# Substitutions in a minibinder against a bacterial glutaredoxin family protein

The target was a bacterial glutaredoxin family protein: MTMADEVFLYALSTCPWCRKAKQWFADNQVPFDYVDIDQLKGAEQDAAAEKAYELSGARRFPVAVINGEVVAGYNPSRYLELLKSGGW

The starting design was an 89-residue minibinder: SMAVKRYYRRELRQVKRNFRRIYRAKMRELRTRESLMQILILEAGLNENASFLQSLLDSPFDDAEARREIRATKARIQRLLRELRAVHN

In silico complex, binder last:
């Protein structure tokens, strides 16, 4: 029985690397969720940005959380390593 | 090739749109005196677009005009980054 992957992206709507990551997961038929932090407002935006920086320790986007592991920046090779499904 | 040329020009147009969106957001920040976190988000957007343009320049493609426009757009982004850092650092 194949277990589903958990994939979440902290992203910016103005970030080309974020767009490439979203497209990569879509192309590999990996369900994912995301937040475009620059489209949030007020305290919600602040909290999301703070969380992203805490997770990655850097000002790099996207910040992917895959099955509990953090990948900072666009890194398909690392995405493949962390996916249980093998990215079909 | 024509397909390669269309790809790089399409990506450049997208970055130019991102730059305009970030620039408008910066002007709103200046008017409203938004939080430091919002300024850091704008910086991150600019850095990611500059990084992406550099990755295009690092790729081998044969379009001197597109390369000049990419370099010019990156320079505009870097100039805005310097301005943003000078005001808020």
């Amino acid at each position: 029985m194949t277990m589903a992957d958990e994939v979440f992206l902290y992203a910016l709507s103005t970030c080309p690397w974020c767009r490439k990551a979203k497209q990569w997961f879509a192309d590999n038929q990996v369900p994912f969720d995301y937040v475009d932090i620059d489209q949030l407002k007020g305290a919600e935006q602040d909290a999301a940005a703070e969380k992203a920086y805490e997770l990655s320790g850097a000002r790099r986007f996207p910040v992917a959380v895959i099955n509990g592991e953090v990948v900072a920046g666009y890194n398909p090779s690392r995405y493949l390593e962390l996916l249980k499904s093998g990215g079909w | 090739s024509m397909a390669v040329k269309r790809y790089y020009r399409r990506e450049l147009r997208q970055v130019k749109r991102n730059f305009r969106r970030i620039y408008r957001a910066k002007m709103r920040e200046l008017r409203t005196r938004e939080s430091l976190m919002q300024i850091l988000i704008l910086e991150a957007g600019l850095n990611e677009n500059a990084s992406f343009l550099q990755s295009l320049l690092d790729s081998p493609f044969d379009d001197a005009e597109a390369r000049r426009e990419i370099r010019a757009t990156k320079a505009r982004i870097q100039r805005l980054l310097r301005e943003l850092r000078a005001v808020h650092n």

All structures and binding changes described here were computed predictions rather than measurements.

1. N49S ranked worse than the starting design. In the binder's second helix, Asn49 had hydrogen-bonded to the backbone of target Thr14 and rested against Pro16. The shorter serine kept the bond but lost the proline contact, and binder Asn18 and Arg21 lost their bonds to the target's backbone. The start remained the working design.

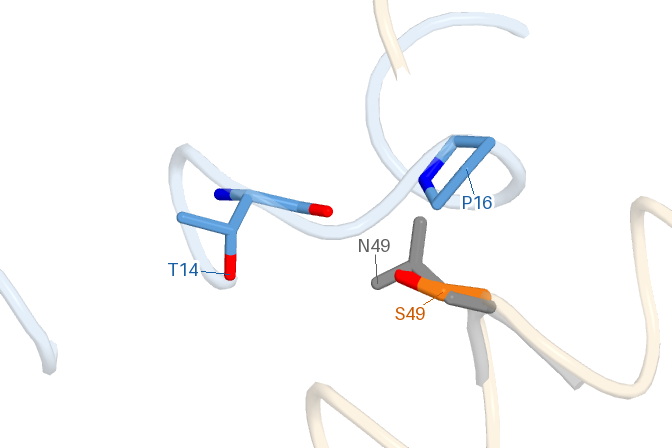
N49S beside target Thr14 and Pro16, with the old side chain in gray, the new one in orange and target residues in blue. The close-ups each come from a single predicted structure, whose polar contacts are dashed; the discussion ignores those that don't recur across predictions.

2. With R21K/I41R/F52I, predicted binding was far weaker. Binder Arg21 had hydrogen-bonded to target Ser13, while binder Ile41 had nestled among target Ile37, Asp38, Gln45 and Ala49. The binder's Phe52 had covered target Pro16, Trp17 and Lys20. The variant could not be placed reliably, so its contacts and each substitution's share were unknown.

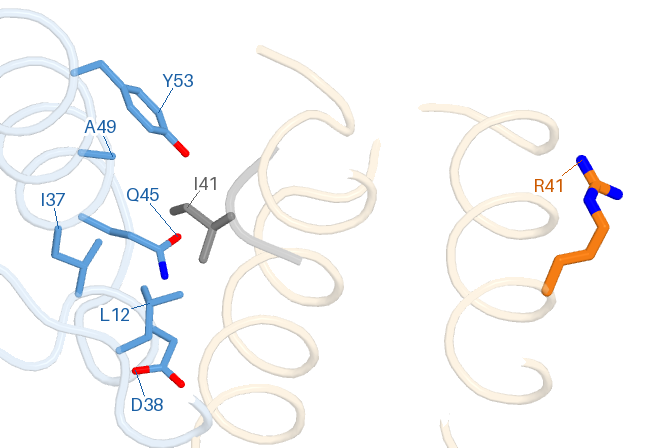
I41R laid onto the working design's pose, near target Ile37, Asp38, Gln45 and Ala49.

3. L40F/E43R/E48R was predicted to impair binding severely. Binder Leu40 and, marginally, Glu43 had touched target Arg59. Binder Glu48 had lain against target Cys15, Trp17, Arg60 and Phe61, hydrogen-bonding to the Phe61 backbone. New arginines may have been repelled by this positive loop, but no dependable pose emerged to support that.

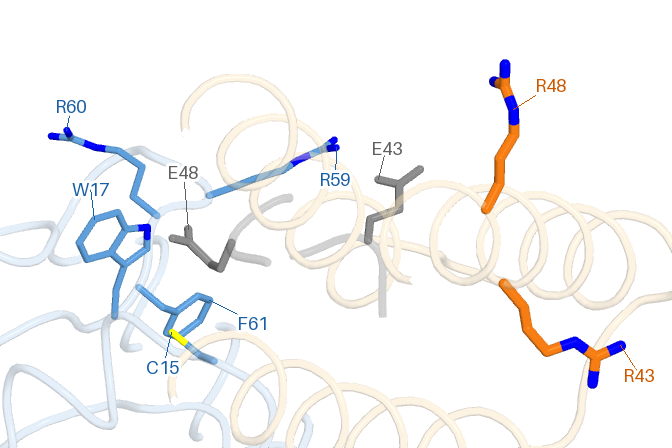
E48R and E43R overlaid on the working design's pose, with target Trp17, Arg59, Arg60 and Phe61.

4. M37R/L40I/N49V had a large negative predicted effect. Binder Arg37 formed a salt bridge with target Asp46 but gave up methionine's contacts with Glu50 and Tyr53, while binder Ile40 still met target Arg59. Binder Val49 lost asparagine's hydrogen bond to target Thr14, and bonds from binder Asn18 and Arg21 disappeared too. That lost polar network was a plausible cause, though no substitution was isolated.

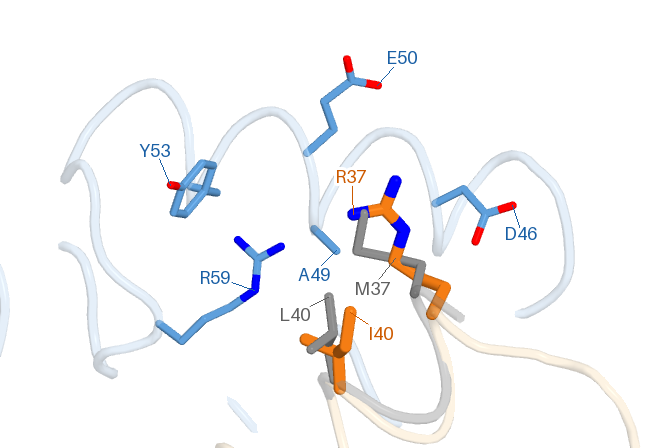
M37R and L40I with target Asp46, Ala49, Glu50, Tyr53 and Arg59.

5. M37Q left predicted binding about the same and was not kept. The binder's new glutamine stayed against target Asp46, lost Ala49, Glu50 and Tyr53, and hydrogen-bonded to Arg59. The polar gain may have offset the lost packing.

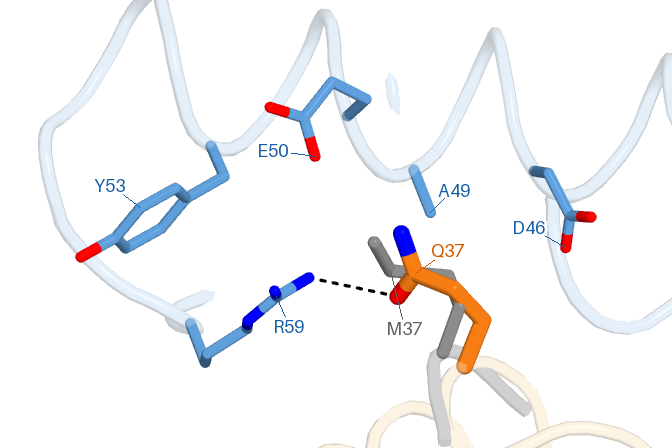
M37Q among target Asp46, Ala49, Glu50, Tyr53 and Arg59.

6. A44Y/E48I/S51T ranked far worse. Binder Tyr44 reached beyond alanine's partner, target Phe61, to Leu12 and the backbone of Arg59 and Arg60. However, binder Ile48 retained only target Cys15, and binder Thr51 lost serine's hydrogen bond to target Trp17. The whole binder shifted, and its new contacts apparently did not repay those it gave up.

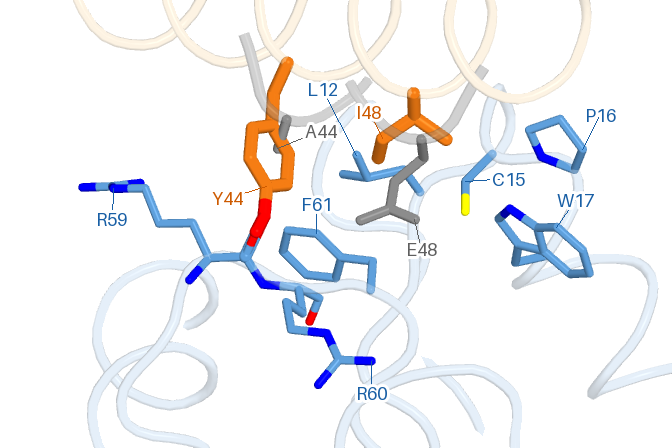
E48I and A44Y near target Leu12, Cys15, Trp17, Arg59, Arg60 and Phe61.

7. Q14R/I22L/Q38H was predicted to improve binding and became the working design. In the binder's first helix, Arg14 lay against target Arg19 despite their like charges, where glutamine had only grazed it. Binder Leu22 preserved the contact with target Thr14, and binder His38 preserved the hydrogen bond to target Gln45. These modest changes did not reveal which substitution helped.

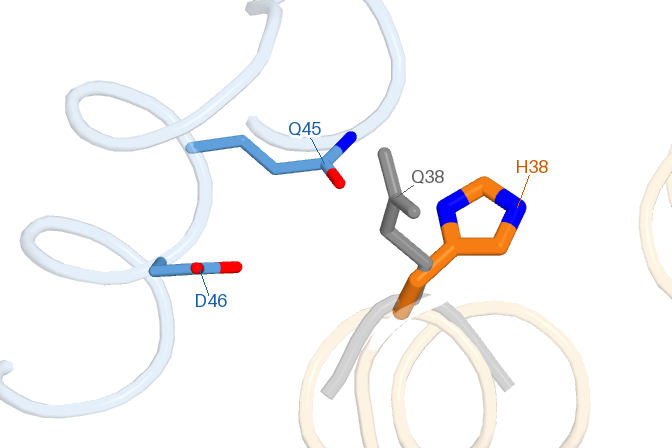
Q38H beside target Gln45 and Asp46.

8. Predicted binding was stronger with G45A, which was carried forward. Like glycine, binder Ala45 only brushed target Leu12 and Thr14. Alanine favors helices more than glycine does, so it may have steadied the second helix. Elsewhere, target Arg19 exchanged binder Glu11 and Arg14 for a salt bridge with binder Glu69, and binder Arg76 reached target Thr14.

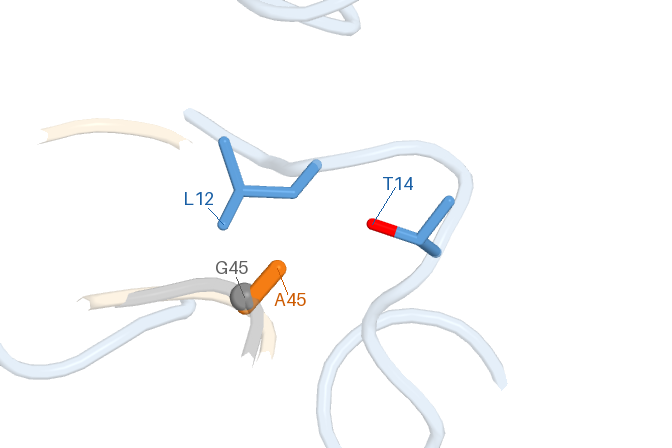
G45A near target Leu12 and Thr14.

9. R14Q made essentially no difference to the ranking, and arginine stayed. Neither side chain at this binder position held a lasting target contact, suggesting that Arg14 contributed little in this background.

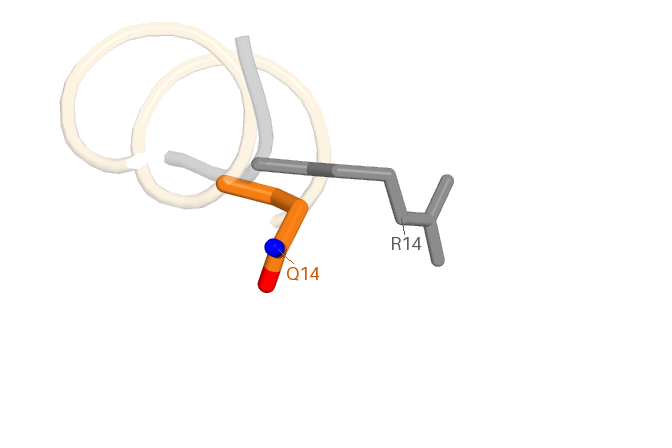
R14Q, with no target residue close enough to draw.

10. K26A had a positive predicted effect and joined the working design. Neither lysine nor alanine at this site in the binder's first helix steadily touched the target. Binder Glu11 and Arg14 returned to target Arg19, while the contacts from binder Glu69 and Arg76 dropped away. The benefit was presumably indirect, since no local contact explained it.

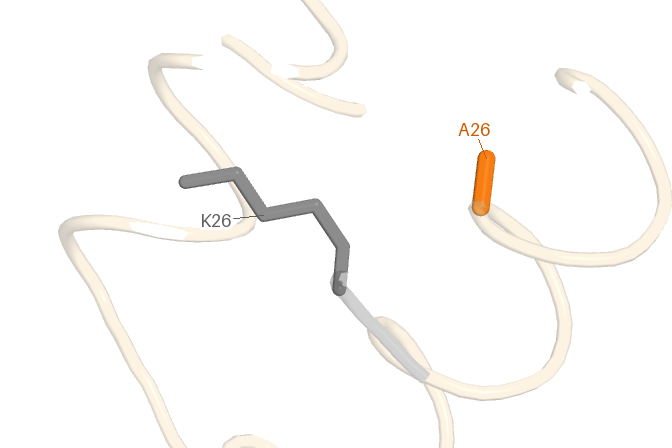
K26A with the old binder laid onto the new pose and no target residue within drawing range.

11. R6A/E34K/L40I ranked about level with the working design and was set aside. Binder positions 6, in the first helix, and 34, in a loop, had no consistent target partners before or after. Binder Ile40 kept target Arg59 and added Tyr53, suggesting that either branched hydrophobic side chain fitted there.

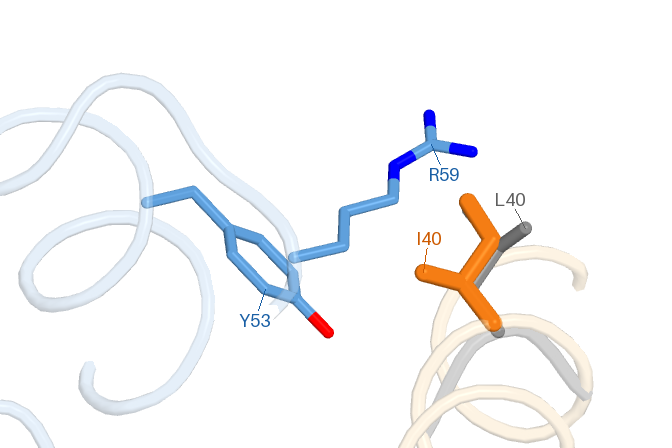
L40I beside target Tyr53 and Arg59.

12. L22T weakened predicted binding. Binder Leu22 had leaned on target Thr14, a contact that the smaller, more polar threonine did not sustain. Binder Arg76 and Leu80 met that target residue instead, and binder Arg33 paired with target Glu50. These gains apparently could not replace the leucine and the lost salt bridge from binder Glu11 to target Arg19.

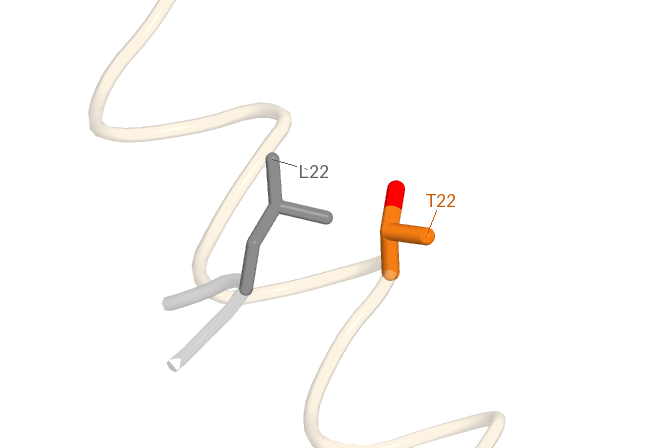
L22T with the old binder overlaid on the new pose and no target residue near enough to show.

13. V15F ranked worse. The binder's new phenylalanine pressed against target Pro16, which valine had scarcely reached, and binder Tyr7 and Arg21 gained hydrogen bonds. Yet binder Asn18, about a helical turn from the ring, lost both its bond and its packing with target Thr14. The added bulk may have displaced a more useful neighbor.

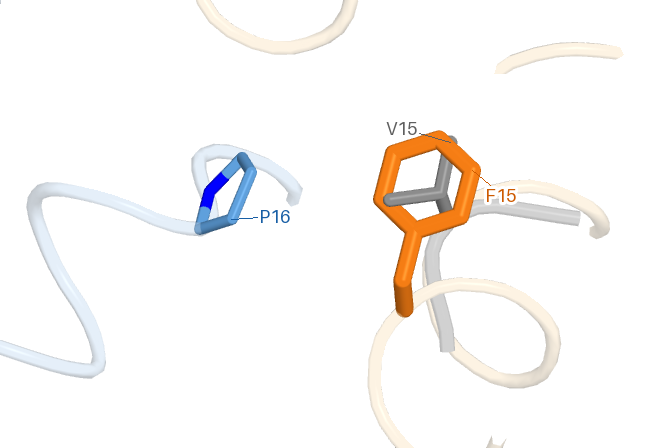
V15F next to target Pro16.

14. For H38L/N49P/F52Y, the predicted effect was strongly negative. Binder Leu38 settled against target Gln45 and Ala49, where histidine had by then only skimmed Gln45, and binder Tyr52 kept phenylalanine's partners. Binder Pro49 lost the hydrogen bond to target Thr14 and most contact with Pro16. Proline also disrupts helices, making it a likely but unproven cause.

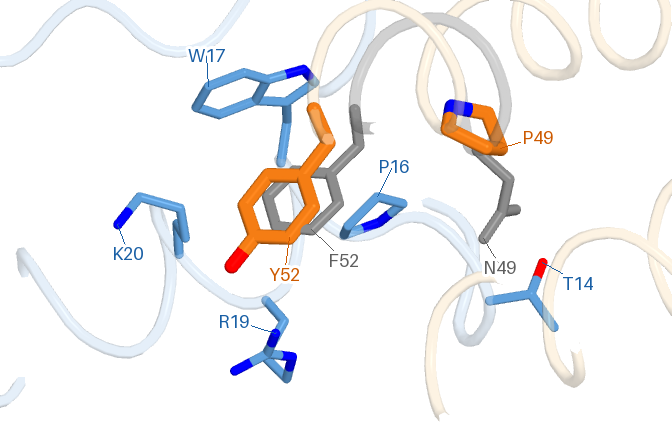
F52Y and N49P with target Thr14, Pro16, Trp17 and Lys20.

15. I41W was predicted to impair binding. Binder Ile41 had fitted against target Gln45 and Ala49, whereas tryptophan kept Gln45 and traded Ala49 for Asp38. Its broad ring probably suited this part of the target's helical surface less well than compact isoleucine.

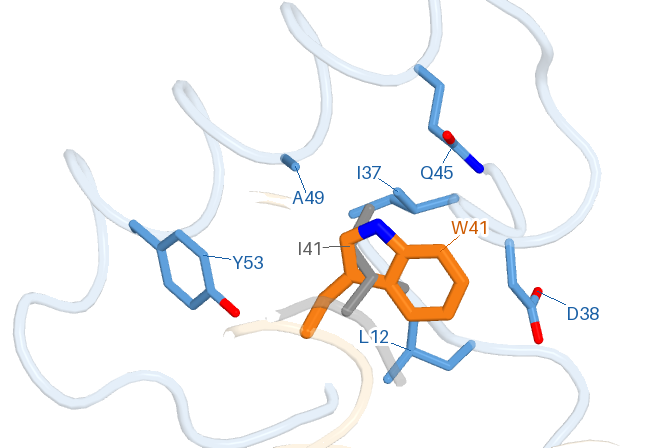
I41W among target Ile37, Asp38, Gln45 and Ala49.

16. E11K made predicted binding far weaker. Binder Glu11 had formed a salt bridge with target Arg19, but lysine found no stable partner. Binder Arg14 also left that arginine, and binder Asn18 lost its bond to target Thr14. Reversing the charge likely unsettled the first helix's hold, despite new contacts elsewhere.

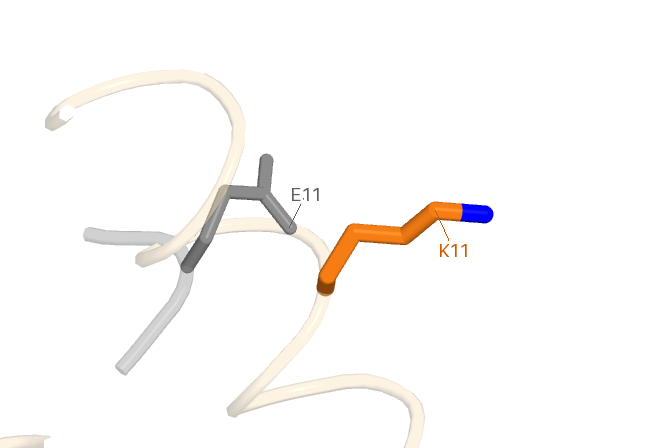
E11K with the old binder laid onto the new pose and no target residue close enough to draw.

17. L22Q ranked far worse. The binder's glutamine did not maintain leucine's contact with target Thr14, and binder Glu11 and Arg14 again parted from target Arg19. Together with L22T, this suggested a preference for a hydrophobic side chain at position 22.

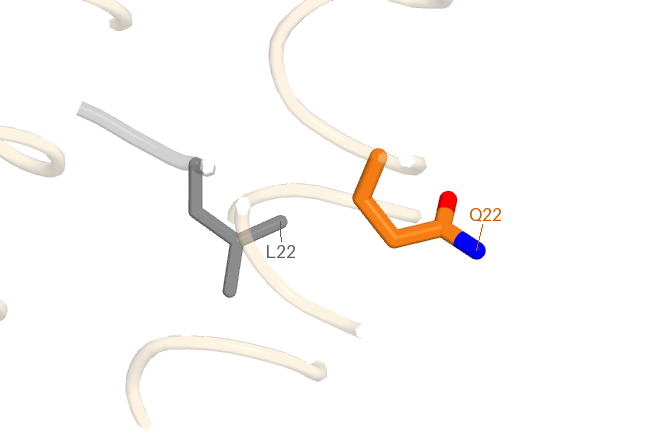
L22Q with the old binder superimposed on the new pose and no target residue in drawing range.

18. Predicted binding was much weaker with L22E/I41F/F52M. These binder substitutions put a charge where leucine had met target Thr14, enlarged the side chain facing target Gln45 and Ala49, and removed the ring beside target Pro16 and Trp17. No trustworthy arrangement of the complex emerged, and their effects could not be separated.

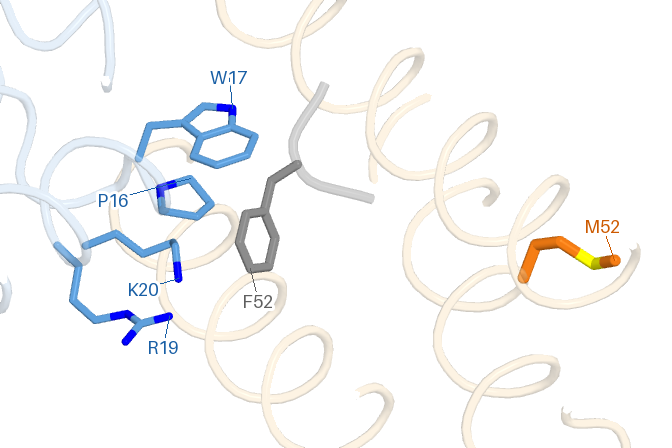
F52M laid onto the working design's pose, near target Pro16, Trp17, Arg19 and Lys20.

The best design overall was variant 10, which carried Q14R/I22L/K26A/Q38H/G45A and ranked far better than the start, with a confidently predicted interface.

Its sequence was: SMAVKRYYRRELRRVKRNFRRLYRAAMRELRTRESLMHILILEAALNENASFLQSLLDSPFDDAEARREIRATKARIQRLLRELRAVHN

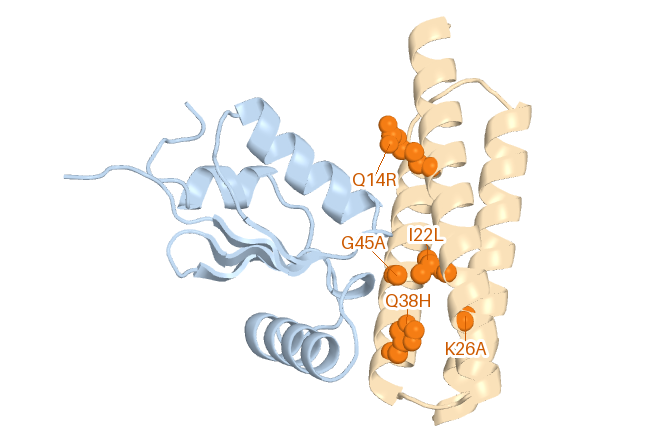
The final complex, with the target in pale blue, the binder in pale orange and side chains that differ from the start as orange spheres.

Against this target, the predictions favored a binder that surrounded the stretch from Ser13 to Lys20 with hydrogen bonds and well-fitted packing. On the binder's first helix, that meant acidic Glu11 opposite target Arg19, polar Asn18 and Arg21 bonding to target Thr14 and Ser13, and hydrophobic Leu22 against target Thr14. On its second helix, Asn49 both bonded to the target's Thr14 backbone and touched Pro16, while the binder's compact Ile41 met target Gln45 and Ala49.

The best design also retained Glu48 bonded to the target's Phe61 backbone, small Ala44 beside that same residue, and polar Ser51 and aromatic Phe52 at target Trp17, although these binder positions were changed only in combinations. Alanine was favored at binder positions 26 and 45 despite little direct contact. The predictions argued against a positive charge at binder position 11, polar side chains at 22, large rings at 15 or 41, and replacing Asn49.